Side-chain swaps in a nanobody against a DUF2277 domain-containing protein

The target was a small DUF2277 domain-containing protein, or possibly one domain of it, with this sequence: MCRNIKKLRDPERAPTDDEIALAALQFVRKVSGYQKPSRANQAAFDAAVVEISTATRRLFDQLPLPPANPPDSQPA

The binder was a nanobody (VHH) that started as: QLQLVESGGGLVQAGGSMRLSCAASGTGIIIRMGWHRQAPGKQRELVAKISGGRTYYDDSVKGRFTISRDNTKNTVYLQMNSLKVEDTAVYYCAATTIENLSYTYWGQGTQVTVSS

Computed backbone of the complex, before any changes:
């Protein structure tokens, strides 16, 4: 059964690093066609997972996060 | 299945600099790497970690230490500048793999001694 990549954006919290890494793994598996790469392709596969995790974390760092209780936060 | 080997420790004068390296070998997709340290009589404490390109530092080392990772070599570095006597500790490399998110792999540690 082919699973869609789980949406990580949540108005209540930022995604954890673990959630991002697992999503990146699903993405690389889906687009490469490998569930498990061959030994020859393992390094490229693993590097892709790490690079996509990094890019995904950067995306979420640039999105608005729900305020936890900021001292100066005021609605407009 | 992952082995971590630290290098670069030794004796340094206060105010000096030192670079630690940690090479990972074996299998597993490493999603977090970091450095911890343990001073005599104290508990091991997080110094710095890198995950998904994002870095975290203990307040006592911010502005002095820089963590970086070479993803193609599975190697993490700790550049330590403006060293203080209180930085004296055994420094341990740590890593987490996607295959076992609840387990932390540890190196054997490398001694850093800062003399005044």
């Amino acid at each position: 059964m082919c699973r869609n990549i789980k949406k990580l954006r949540d108005p209540e919290r930022a995604p954890t690093d673990d959630e991002i890494a697992l999503a990146a793994l699903q993405f690389v598996r889906k687009v490469s066609g490998y569930q498990k790469p061959s030994r020859a392709n393992q390094a490229a596969f693993d590097a892709a997972v790490v690079e996509i995790s990094t890019a995904t974390r950067r995306l979420f760092d640039q999105l608005p996060l729900p305020p936890a209780n900021p001292p100066d936060s005021q609605p407009a | 299945q992952l082995q971590l080997v630290e290098s670069g420790g030794g004796l340094v004068q206060a105010g000096g600099s030192m670079r630690l390296s940690c090479a990972a070998s074996g299998t597993g997709i490493i999603i977090r790497m970091g450095w911890h340290r343990q001073a005599p009589g104290k508990q091991r404490e997080l110094v710095a970690k890198i995950s998904g390109g994002r870095t975290y530092y203990d307040d006592s080392v911010k502005g002095r230490f820089t963590i970086s990772r070479d993803n193609t070599k599975n190697t993490v570095y700790l550049q330590m500048n403006s060293l203080k006597v209180e930085d004296t500790a055994v420094y341990y490399c740590a890593a987490t793999t996607i295959e076992n998110l609840s387990y932390t792999y540890w190196g054997q540690g490398t001694q850093v001694t800062v003399s005044s």

Residues are numbered sequentially along each chain, not by an antibody scheme. The site lay on the target's helices and C-terminal tail. It combined nonpolar residues (I20, A21, L22, L25, V49, V50) with acidic ones (including D17, D18, D46 and D61) and the basic R57. All structures and effects described here were computed, and none was measured experimentally.

In the starting binder's CDR1, I29 rested on target D46 and V49, I31 met target A21, and R32 formed a salt bridge with target D18. In CDR2, S51 hydrogen-bonded to target D17 and R54 paired with target D61. Framework N71 lay against target V50, while I98 and L101 of CDR3 covered the area around target L22. Every swap was made in the binder, and each candidate was compared with the parent sequence, meaning the best design at that point.

R54N, in CDR2, was predicted to weaken binding to the target. The arginine had lain along target R57, despite their like charges, and reached target D61. Asparagine is shorter and neutral, so it probably could do neither job, although the candidate could not be placed reliably enough to check. The parent sequence was kept.

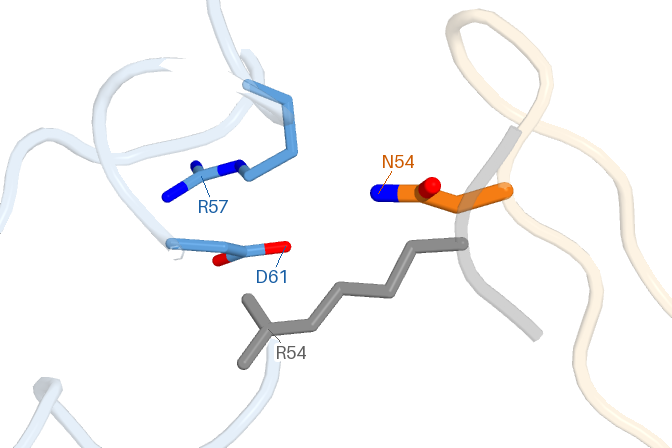
R54N is shown with target R57 and D61, with the old side chain in gray, the new one in orange and target residues in blue. Dashes in these pictures mark polar contacts in a single prediction; only those that persist from model to model count as bonds in the text.

Following I30V, G52L and I98L, one swap in each CDR, predicted affinity increased greatly over the parent sequence. G52 had only grazed the target, whereas L52 lay against target D17, I20, S53 and R57. V30 stayed marginal, L98 kept the isoleucine's contacts with target A21, L22 and L25, and binder I31 eased away from target A21. Filling the space at position 52 was the likeliest explanation, but no candidate isolated it. All three swaps were carried forward.

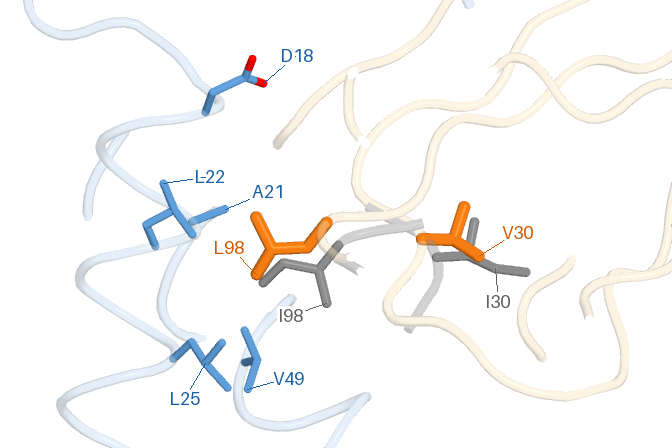
I98L and I30V are shown with target D18, A21, L22, L25 and V49.

The sequence containing G28S and L52F was predicted to bind more loosely. In CDR1, S28 skimmed target D46 just as glycine had. F52 kept the leucine's partners and added target A21, V50 and T54, so broader contact did not mean a better design. The rigid ring may have fitted less comfortably, or the loop may have missed its flexible glycine. Both swaps were dropped.

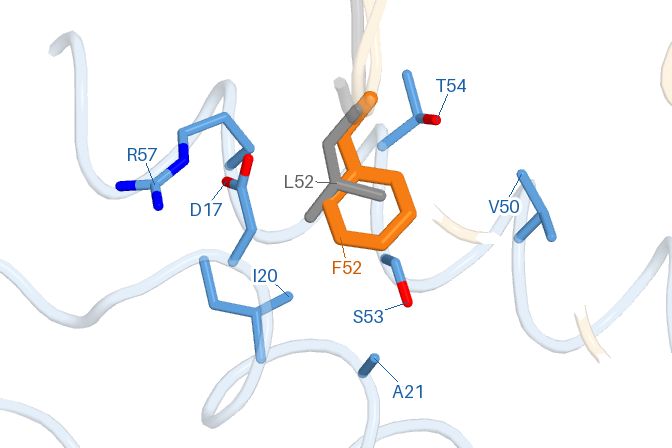
L52F is shown among target D17, I20, A21, V50, S53, T54 and R57.

The pair I31F and R54I was flagged for a large predicted loss of affinity. I31 had been only lightly in contact with target D18 and A21, while R54 had supplied the bridge to target D61. The candidate had no dependable bound arrangement. Removing the arginine was a plausible cause, in line with R54N, though the bulky ring at 31 could also have contributed. The parent sequence stood.

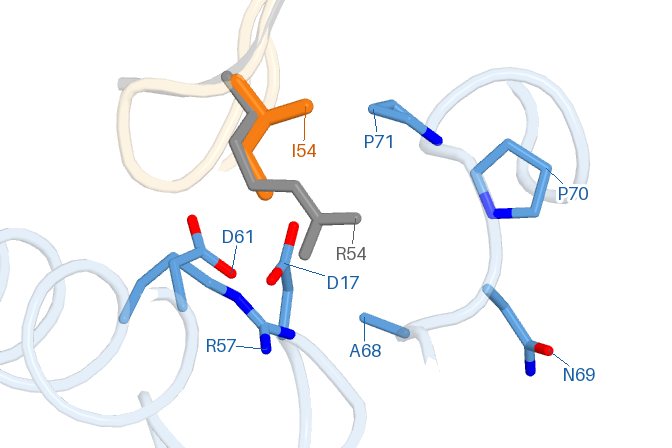
R54I is laid onto the parent's pose, near target D17, R57, D61 and A68 to P71.

When V30Y and R32Y were modeled in CDR1, the complex was essentially unaffected. Y30 made little more of target V50 than valine had. Y32 gave up the salt bridge to target D18 but hydrogen-bonded to that residue's side chain and backbone, and leaned on target D17, Q74 and P75. These contacts, with others gained nearby, may have offset the lost charge pair. Neither swap was adopted.

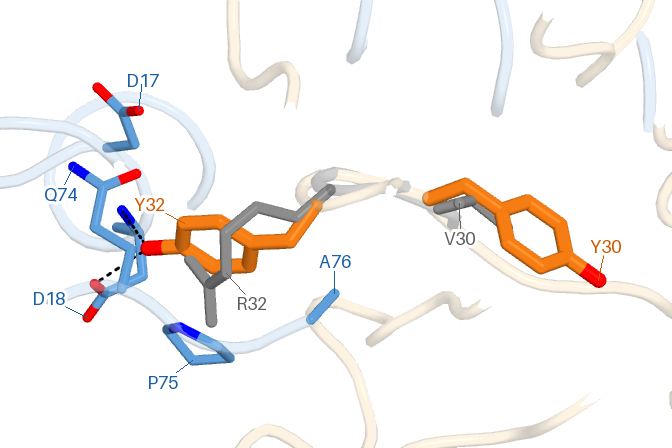
R32Y and V30Y are shown with target D17, D18, Q74, P75 and A76.

Adding G53D to CDR2 was expected to make binding about the same. Where glycine had brushed target T54, aspartate settled against it and formed a salt bridge with target R58. Binder R32 and H36 also gained contacts with the tail. The contacts did not explain the lack of benefit, though exposed salt bridges often only repay the cost of shedding water. G53 remained.

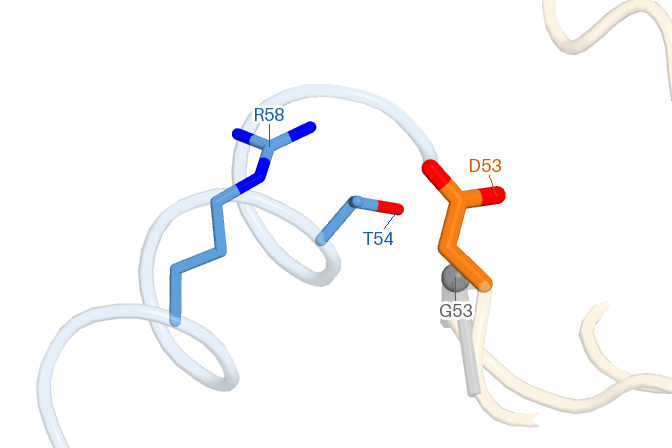
G53D is shown beside target T54 and R58.

Together, V30I, Y56E and T96V left predicted binding about unchanged. Position 30 stayed on the fringe. In CDR2, Y56 had rested on target D72, whereas glutamate, a poor match for another acid, found no lasting partner. In CDR3, V96 turned a faint touch on the tail into packing against target Q74 and A76. The changes may have cancelled or each mattered little, and none was kept.

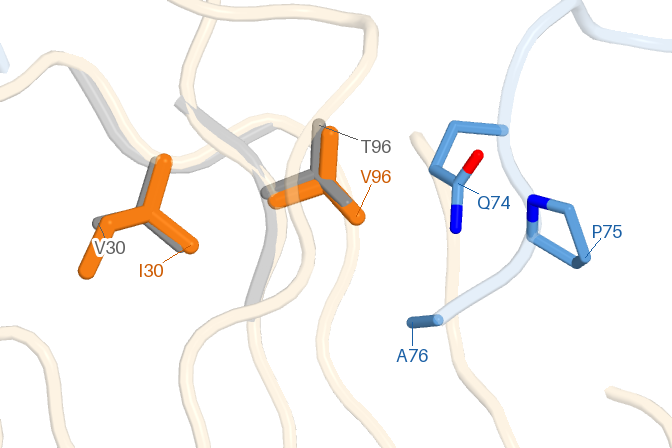
T96V and V30I are shown with target Q74, P75 and A76.

Following L52I and A94R, computed affinity decreased sharply relative to the parent sequence. I52 still met target D17, I20 and S53 but no longer R57, perhaps because isoleucine branches closer to the backbone. At the base of CDR3, A94 had sat just within reach of target A76, and the much larger arginine made no consistent target contact. Either swap could have done the damage, and both were discarded.

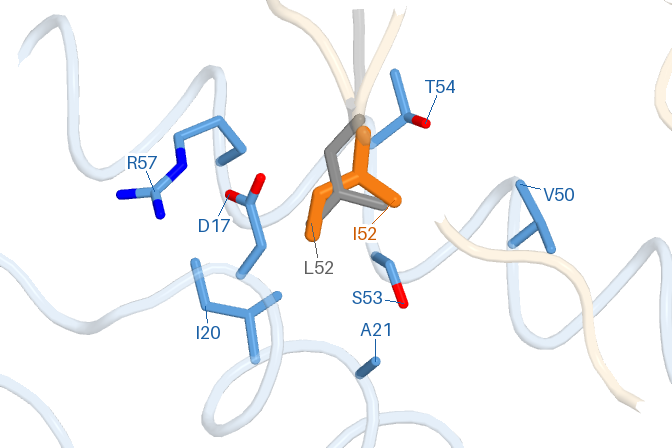
L52I is shown among target D17, I20, A21, V50, S53, T54 and R57.

The sequence containing Y56V was predicted to bind about as tightly as the parent sequence. The ring's contact with target D72 disappeared, and valine only brushed target P71. Meanwhile binder R32 gained a salt bridge to target D72 and contact with A76, suggesting that the tail could find other partners. Y56 was retained.

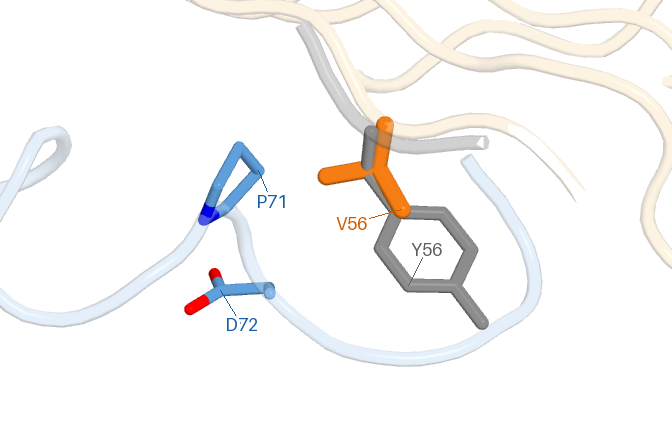
Y56V is shown next to target P71 and D72.

L101R, in CDR3, was flagged for a predicted gain in affinity. Leucine had lain against target D18 with nothing to offer its charge. Arginine preserved that packing and added a salt bridge, while its backbone hydrogen-bonded to target Q74 and binder T104 came against target P75. A long, positive side chain seemed to suit this acidic spot, and the candidate became the parent sequence.

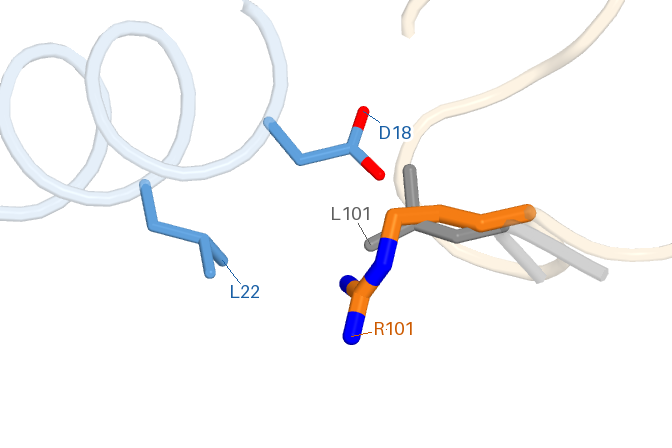
L101R is shown with target D18 and L22.

When G28K, I29Y and R32K were modeled in CDR1, the complex was destabilized. K28 hardly engaged target D46, despite the opposite charge. Y29 kept the contacts with target D46 and V49 and extended to L25 and F45. K32 lost the salt bridge to target D18 and, along with binder K49, paired with target D72. Trading a helix contact for one on a probably mobile tail may have been costly, but the swaps were not separated. None was carried forward.

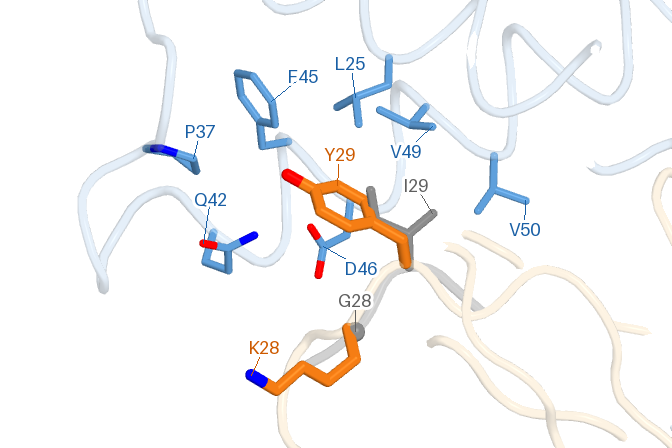
I29Y and G28K are shown with target residues including L25, F45, D46 and V49.

Adding I29R, G53S and R54E was expected to make binding far weaker. No trustworthy pose emerged, so the reasons could only be inferred from the parent sequence. Glutamate at 54 would face the like charge of target D61, and arginine at 29 would bring a charge beside nonpolar target V49. G53 had made little contact to lose. The candidate was set aside.

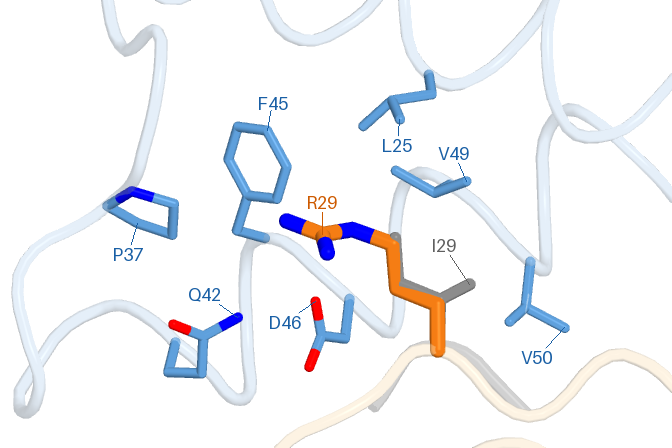
I29R is shown with target residues including L25, F45, D46 and V49.

V30L left predicted binding essentially unchanged. Leucine, like valine, only skimmed target V50. Isoleucine and tyrosine had done the same, suggesting that this CDR1 side chain lay largely outside the interface. V30 stayed.

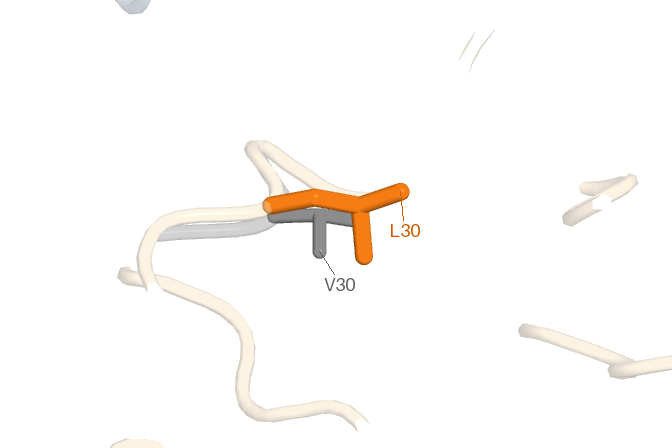
V30L is shown with no target residue close enough to draw.

Following S51T and L52V in CDR2, predicted affinity decreased from that of the parent sequence. Threonine preserved the hydrogen bond to target D17. The shorter V52 held on to target D17 and S53 but lost I20 and R57. Reduced reach at 52 was the more evident explanation, although a cost from T51 could not be excluded. Neither swap was kept.

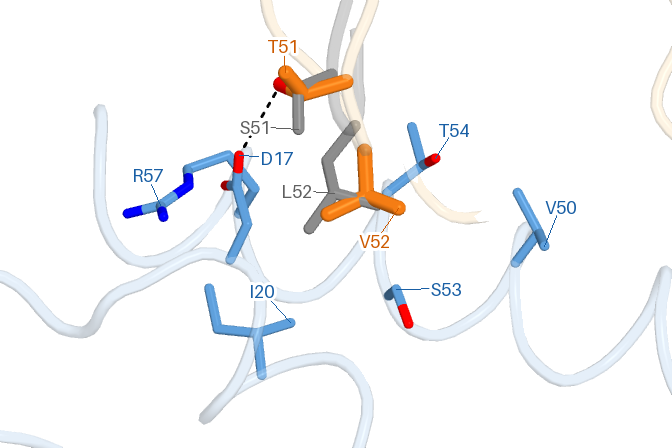
L52V and S51T are shown with target D17, I20, V50, S53, T54 and R57.

The sequence containing I31V and T96Q was predicted to bind more tightly. In CDR1, V31 packed against target D17, where isoleucine had only grazed D18 and A21. In CDR3, Q96 lay against target A76 in place of threonine's hydrogen bond to that backbone. Elsewhere, binder I29 reached target L25, R32 added a bridge to target D72 and L98 met target D18, while R101 lost its salt bridge. The gain may have come from this broader resettling, and both swaps were carried forward.

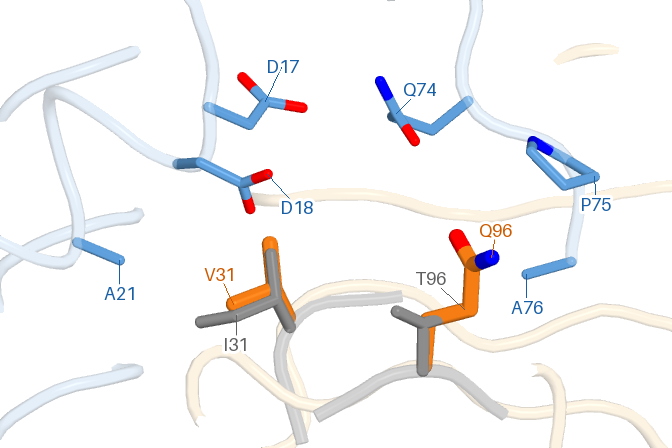
T96Q and I31V are shown with target D17, D18, A21, Q74, P75 and A76.

I29P, in CDR1, was flagged as roughly neutral for predicted affinity. Proline kept the contacts with target D46 and V49 but not L25. Binder L98 drew back from target D18, and binder E99 no longer sat near the like charge of target D46. Less repulsion may have balanced less packing, and the parent sequence was retained.

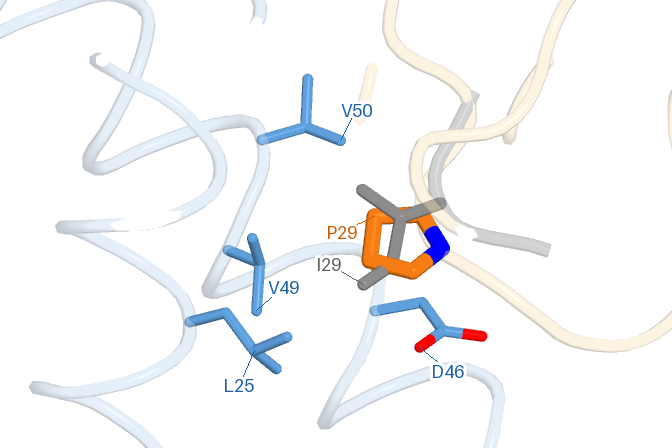
I29P is shown with target L25, D46, V49 and V50.

The best design overall carried I30V, I31V, G52L, T96Q, I98L and L101R. It was predicted to be far better than the start, with a confidently modeled interface, and its sequence was: QLQLVESGGGLVQAGGSMRLSCAASGTGIVVRMGWHRQAPGKQRELVAKISLGRTYYDDSVKGRFTISRDNTKNTVYLQMNSLKVEDTAVYYCAAQTLENRSYTYWGQGTQVTVSS

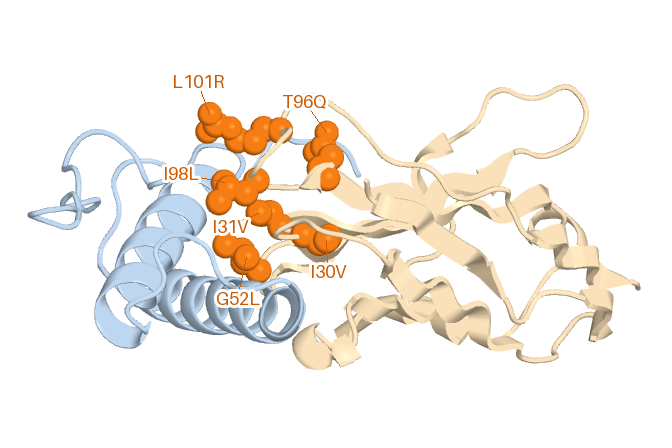
The whole final complex is shown with the target in pale blue, the binder in pale orange and side chains that differ from the start as orange spheres.

Overall, the predictions favored nonpolar packing on the target's helices together with polar partners for its acidic residues. Binder position 52 did best as leucine, spanning target D17, I20, S53 and R57. Aliphatic side chains at 29 and 98 covered target A21, L22, L25 and V49, and a hydroxyl at 51 served target D17. Arginines at 32 and 101 suited the region around target D18, although only R32 kept its salt bridge to the end and a candidate with tyrosine there did about as well. V31 and Q96 were favored as a pair, while positions 30 and 56 tolerated varied side chains.

The predictions argued against replacing binder R54, since every candidate lacking it fared worse, even though its bridge to target D61 was absent from the final model. They also disfavored candidates with an aromatic or beta-branched residue at 52, lysine at 32, or arginine at 29 or 94, with the caution that each of these was tried only alongside other swaps.